The target is a STAS domain-containing protein from Acidobacteriota. Its binding site is mostly helical and combines nonpolar, polar and charged side chains. The binder is a 78-residue minibinder with three helices.

Target sequence: MRQKGNTGNLMNVRSRREGNVAVIYAGDYLNKLSGERIERECQNQLDAGCQSLILSFKETQLVNSIGVSILLGVLDAAEKVGATLVFSDLNKANNELFDMLGLSLHVKIMDDEQAAISALQPATIQNHA

Starting binder sequence: DEEDARRFIRFVERLLRRIRNRRKAREAFRAFLELVAADPEDRDRFIEELRRIRRSDPGGEMARLADYLLRELLEIIR

Predicted complex (target, then binder):
């Protein structure tokens, strides 16, 4: 319950920012209610100029159809402003489901949050001489 | 309700736009419909919205898509 967006009465989903990368945590059950909170938080980060979104499924056991449909809306919102969306920490069942749904064709899926953050660091800023 | 219907329509439109391979598109549609069928509230809502879409533009492309999806969904829950 502490810093998670898993209570039924929380208005915001748990998130954190590392530079131009925001990590948003999907919680235990991705459904209409949690999906709408995730969508709102993702939009807030995009409006604030965030260039990369990571949706972390570390805490996620279940997903339903409306929740998944909302994730495609998040992808559209990110693409509209040229931002990148990545999924991380999918368990085996949800990874297989997202692959069957075709999401892996359009959203990069990384094993964990740190790998996703590393992949999203701007290489041009770190360009070595 | 209307917002959920719009989410469903946008999902289908995105699949058609993003998945050009017909076999992969059919697999994705089937996987999504199985996910819909697993949640009774979503299932009943989407059945009603698919029927509404089918009625709203008879012979149109959206009505044909809605009819296809409805047949597939009803087969899954049979």

All structures and changes in binding described here are computed; none is measured. Each trial is compared with the reference, the best design up to that point, which at first is the starting binder.

## Trial 1: positions 7 and 27

With lysine in place of Arg7 and tyrosine in place of Glu27, predicted binding falls relative to the reference. Arg7 forms a salt bridge with target Glu36 and lies against Ile70, whereas lysine makes no lasting contact. Position 27 only grazes target Met100 either way. The lost arginine contacts may explain the decline, but neither change is tested alone.

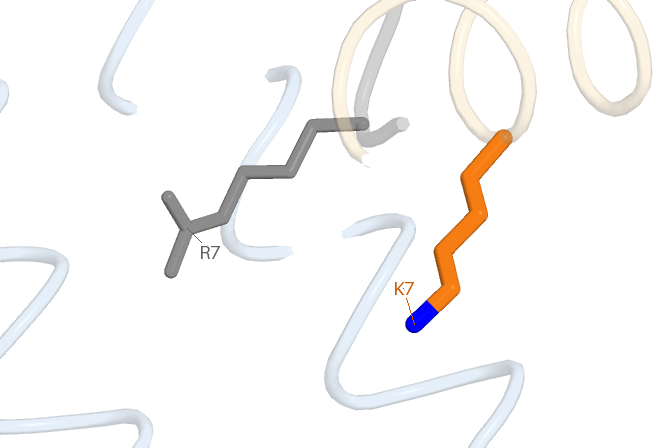
Lysine (orange) in place of Arg7 (gray), with the old binder laid onto the new pose; target residues, blue in the close-ups, are too distant to appear here. Each close-up shows one of several predicted models, with close polar atoms joined by dashes; the text goes by what most predictions agree on, which may be fewer bonds.

## Trial 2: position 32

The change is tyrosine in place of Phe32, and the computed verdict is neutral. The ring still rests on target Ser65 and Leu101, and its hydroxyl adds a hydrogen bond to the Ser65 backbone. That bond may only repay the cost of removing the hydroxyl from water.

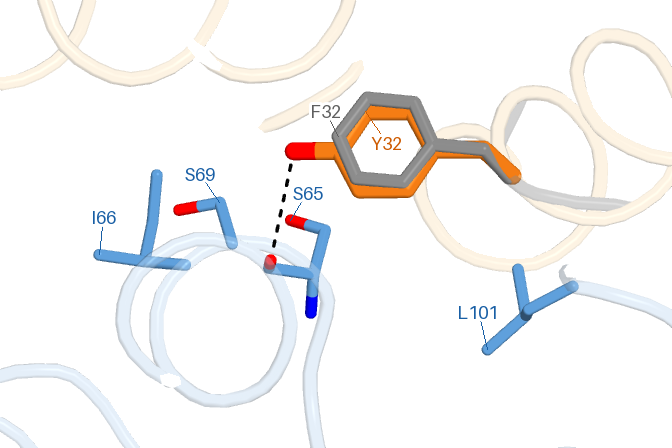
Tyrosine in place of Phe32, with target Ser65, Ile66, Ser69 and Leu101.

## Trial 3: positions 24 and 28

The expected effect on affinity of glutamate in place of Lys24 and valine in place of Ala28 is detrimental. In the reference, Lys24 brushes target Leu105 and Ala28 sits against Leu101. The variant cannot be placed reliably on the target, so its contacts offer no explanation.

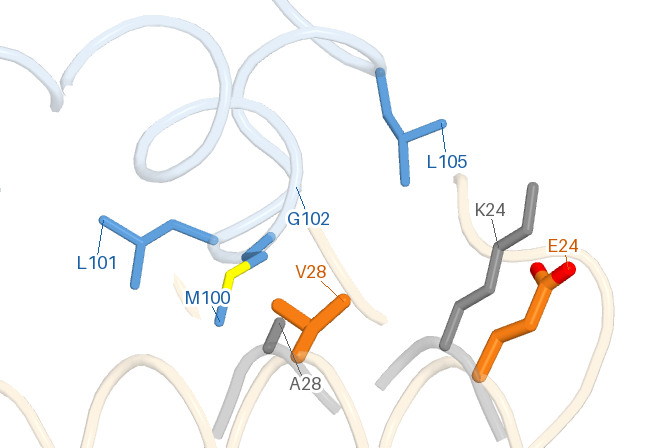
Valine in place of Ala28 and glutamate in place of Lys24, with target Met100, Leu101, Gly102 and Leu105.

## Trial 4: position 31

With glycine in place of Ala31, predicted binding drops sharply. The alanine methyl group nestles against target Met100 and Leu101, while the variant's position on the target is uncertain. Glycine probably costs both this nonpolar contact and some stability in the second helix.

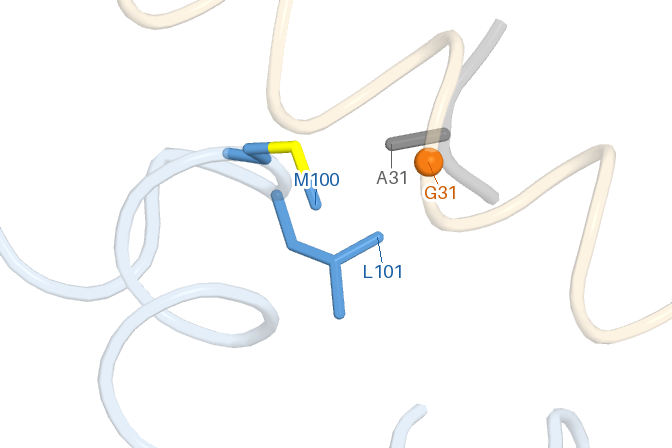
Glycine in place of Ala31, laid onto the earlier design's pose, with target Met100 and Leu101.

## Trial 5: positions 11 and 18

The changes are arginine in place of Phe11 and lysine in place of Arg18, and the computed verdict is strongly stabilizing. Both are carried forward in the new reference. Phe11 lies against target Ser69 and Leu72. Arginine preserves that packing, extends it to Gly73, forms a salt bridge with target Glu39, and hydrogen-bonds to the side chain and backbone of Ser69. Its long stem and charged tip seem suited to a nonpolar patch with an acidic edge.

Lys18 retains target Glu79 and His106 but gives up Asp76 and Leu75. Elsewhere, binder Leu15 gains contact with His106 and Phe32 with Val68 and Leu72, while Arg7 leaves Glu36 and Ile70. The gain belongs to the two changes jointly.

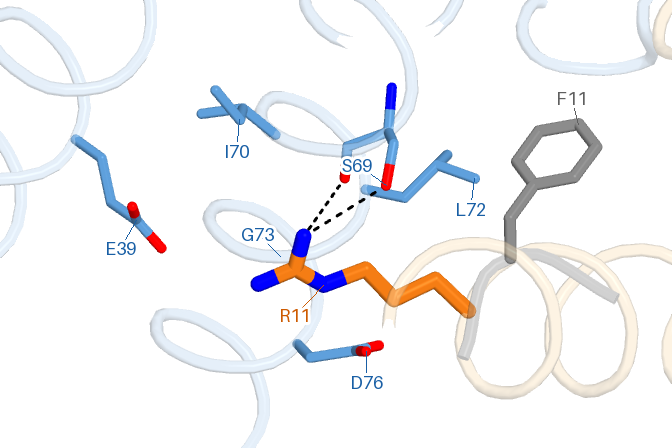
Arginine in place of Phe11, with target Glu39, Ser69, Leu72 and Gly73.

## Trial 6: position 11

The expected effect on affinity of proline in place of Arg11 is severely detrimental. Of the arginine's partners, only target Leu72 remains. Binder Arg7 takes over the salt bridge to target Glu39, but Asp4 loses its own to Lys32. Proline also tends to distort helices, so the penalty may reflect backbone strain as well as lost contacts.

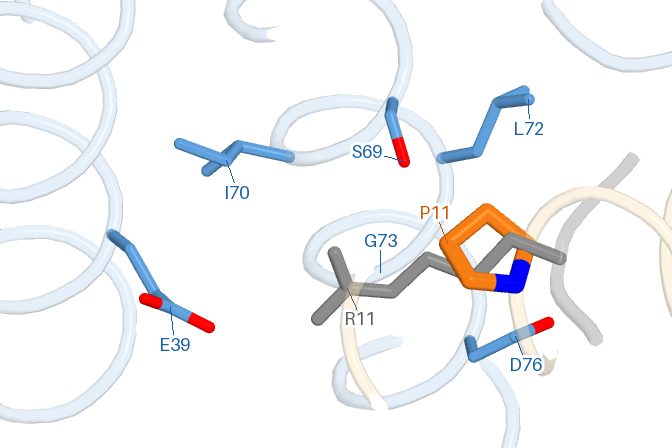
Proline in place of Arg11, with target Glu39, Ser69, Leu72 and Gly73.

## Trial 7: position 39

With glutamate in place of the binder's Asp39, predicted binding stays about level with the reference. The aspartate, in a loop, hydrogen-bonds to target Asn64; the longer glutamate merely skims Tyr29. That hydrogen bond therefore appears dispensable.

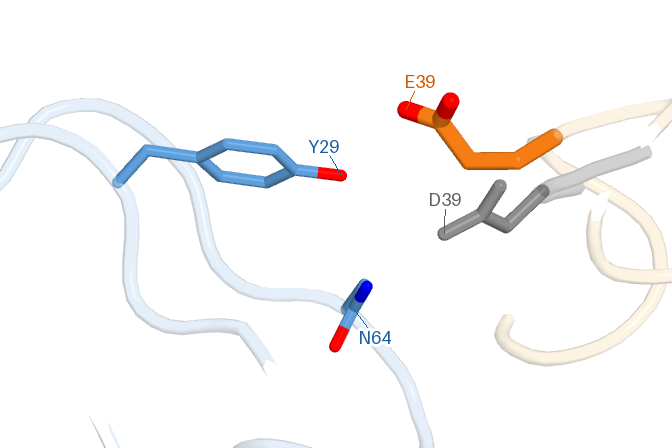
Glutamate in place of Asp39, with target Tyr29 and Asn64.

## Trial 8: position 15

The change is methionine in place of Leu15, and the computed verdict is neutral. Both side chains lie against target Leu72 and His106, as suits their similar size and nonpolar character. Binder Phe8 gains contact with target Ser65 and Ile66, while Arg11 loses its hydrogen bonding to Ser69, suggesting that this bonding can be traded for other contacts.

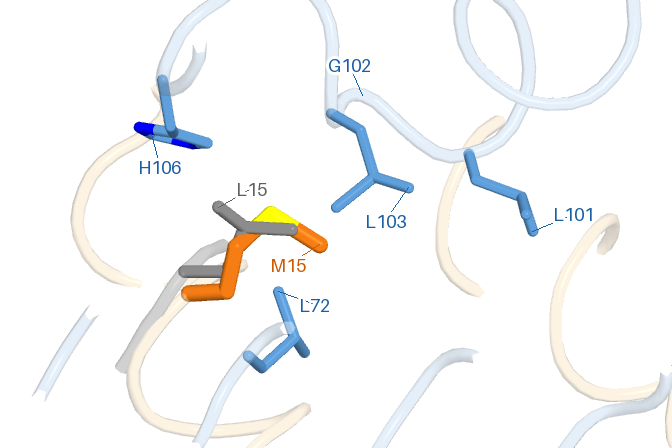
Methionine in place of Leu15, with target Leu72, Leu101 and His106.

## Trial 9: position 18

The expected effect on affinity of tyrosine in place of Lys18 is severely detrimental. Lysine pairs with target Glu79 and leans on His106, whereas tyrosine finds no stable partner. Since arginine also reaches Glu79 from here, a flexible, positive side chain is probably what this spot needs.

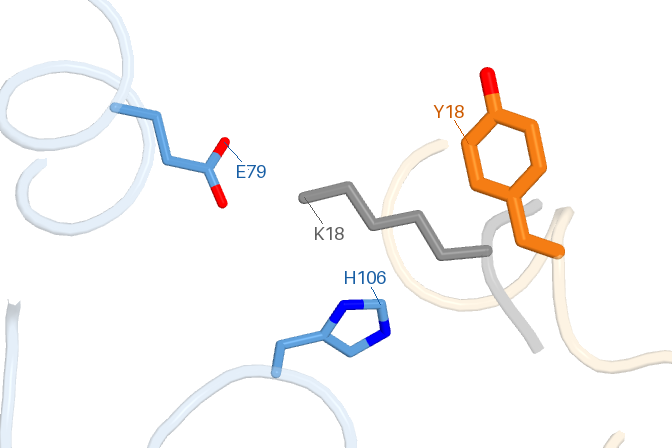
Tyrosine in place of Lys18, with target Glu79 and His106.

## Trial 10: position 28

With valine in place of Ala28, predicted binding rises, and the variant becomes the reference. Valine maintains the contact with target Leu101 and also reaches Gly102, where the absence of a side chain plausibly leaves room for it. This points to Glu24 as the likelier liability in trial 3, although that binder also differs at positions 11 and 18.

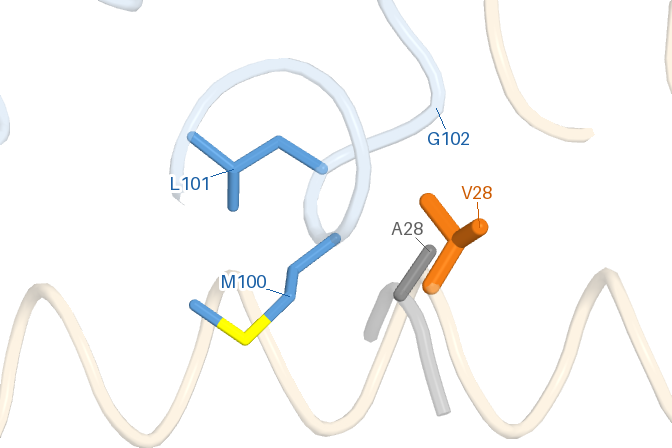
Valine in place of Ala28, with target Met100, Leu101 and Gly102.

## Trial 11: positions 7 and 31

The changes are glycine in place of Arg7 and valine in place of Ala31, and the computed verdict is destabilizing. Arg7, by now merely close to the like-charged target Lys32, gives way to a residue without lasting contacts. Val31 adds target Leu101 to the existing Met100 contact, but binder Arg11 loses its polar links to target Glu39 and Ser69. Either a loosened first helix or a shift caused by the bulkier valine could be responsible.

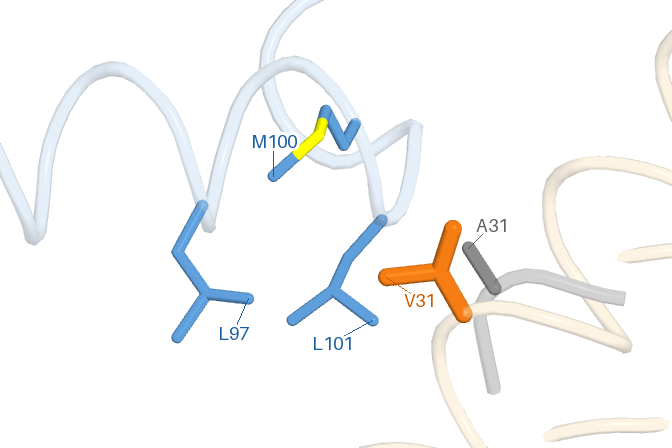
Valine in place of Ala31, with target Leu97, Met100 and Leu101.

## Trial 12: position 8

The expected effect on affinity of leucine in place of Phe8 is detrimental. Both residues rest on target Ser69, so the direct contact does not explain the result. Farther away, binder Glu41 loses its hydrogen bond to target Tyr29, while Asp42 gains one to Ser65. The larger ring may help hold the binder's helices in position.

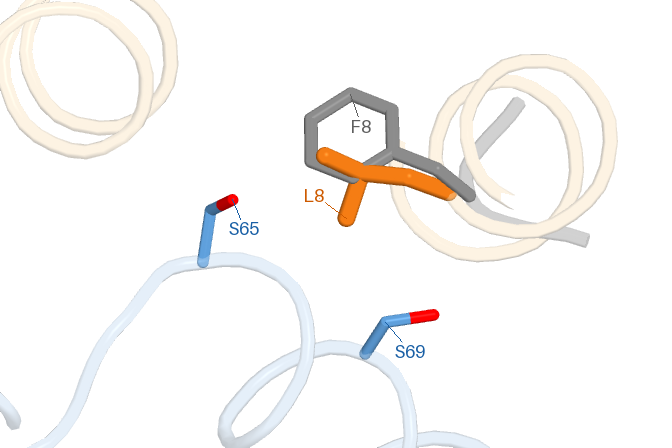
Leucine in place of Phe8, with target Ser65 and Ser69.

## Trial 13: positions 42 and 57

With leucine in place of Asp42 and glutamate in place of Asp57, predicted binding drops sharply. Leucine still touches target Ile66 but cannot reproduce the aspartate's hydrogen bond to Asn64. Binder Glu41 also parts from target Tyr29, and Phe46 from Ile66. Position 57 has no persistent target contact in either form, making position 42 the likelier cause.

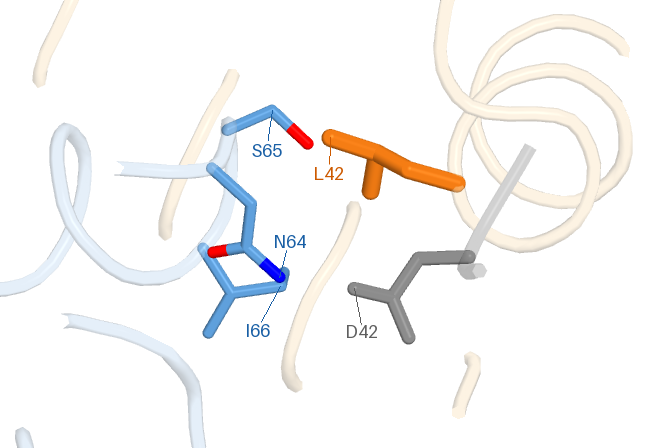
Leucine in place of Asp42, with target Asn64, Ser65 and Ile66.

## Trial 14: positions 31 and 39

The changes are tyrosine in place of Ala31 and asparagine in place of Asp39, and the computed verdict is destabilizing. Despite its size, tyrosine touches only target Met100, as alanine does. In this reference Asp39 lies against target Asn64 and hydrogen-bonds to Ser65, whereas asparagine just grazes Tyr29. Binder Glu41 and Asp42 lose Tyr29 and Ile66, respectively. Glutamate's similar withdrawal is tolerated in trial 7, so the ring or the lost charge may matter more than the lost Asp39 contacts.

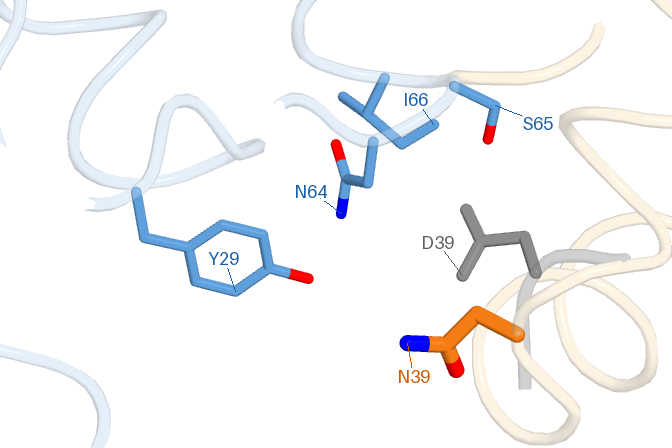
Asparagine in place of Asp39, with target Tyr29, Asn64, Ser65 and Ile66.

## Trial 15: positions 31 and 52

The expected effect on affinity of glycine in place of Ala31 and glutamate in place of Arg52 is detrimental. Alanine's packing against target Met100 dwindles to a faint touch on Met100 and Leu101, and binder Arg14 loses its salt bridge to Glu79. Position 52 stays out of steady contact. Trial 4 makes glycine the likelier cause, though the charge reversal may contribute.

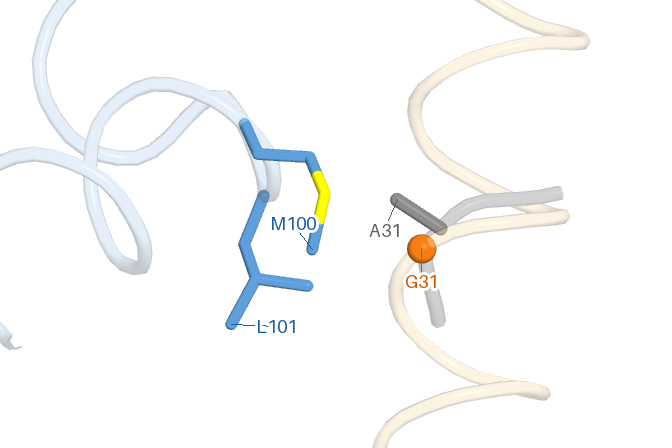
Glycine in place of Ala31, with target Met100 and Leu101.

## Trial 16: position 42

With leucine in place of Asp42, predicted binding drops sharply. Contact with target Ile66 persists, but the hydrogen bond to Asn64 disappears, as do the links from binder Glu41 to Tyr29, Phe46 to Ile66 and Arg14 to Glu79. This change alone thus suffices for a loss like that of trial 13. The aspartate probably both anchors and shapes its loop.

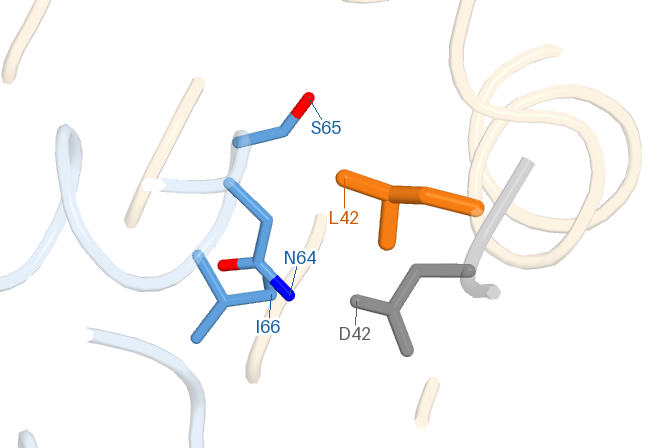
Leucine in place of Asp42, with target Asn64, Ser65 and Ile66.

## The resulting design

The best design is that of trial 10, with arginine in place of Phe11, lysine in place of Arg18 and valine in place of Ala28. It is predicted to bind far better than the starting binder, and its interface is modelled with confidence.

Final binder sequence: DEEDARRFIRRVERLLRKIRNRRKAREVFRAFLELVAADPEDRDRFIEELRRIRRSDPGGEMARLADYLLRELLEIIR

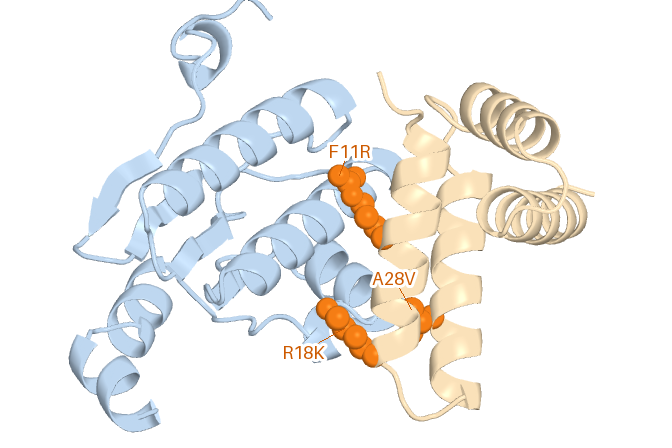
The whole final complex, with the target pale blue, the binder pale orange and side chains that differ from the start as orange spheres.

## What the predictions favor

Along the first helix, the predictions favor long, positive side chains facing the target's acidic residues: Arg11 toward Glu39 and Lys18 toward Glu79. Arg14 also meets Asp76 and Glu79, although it is never varied. Position 8 prefers phenylalanine to leucine, and position 15 accepts leucine or methionine against target Leu72 and His106.

The second helix needs closely fitted nonpolar groups: valine at 28 against target Leu101 and Gly102, alanine at 31 against Met100, and an aromatic ring at 32 against Leu101. In the following loop, Asp42 is favored beside target Asn64, while position 39 accepts either acidic residue.

The clearest single changes to avoid are proline at 11, tyrosine at 18, glycine at 31 and leucine at 42. Larger residues at 31 and replacements of Arg7 also lower predicted binding, but are tested only alongside other changes.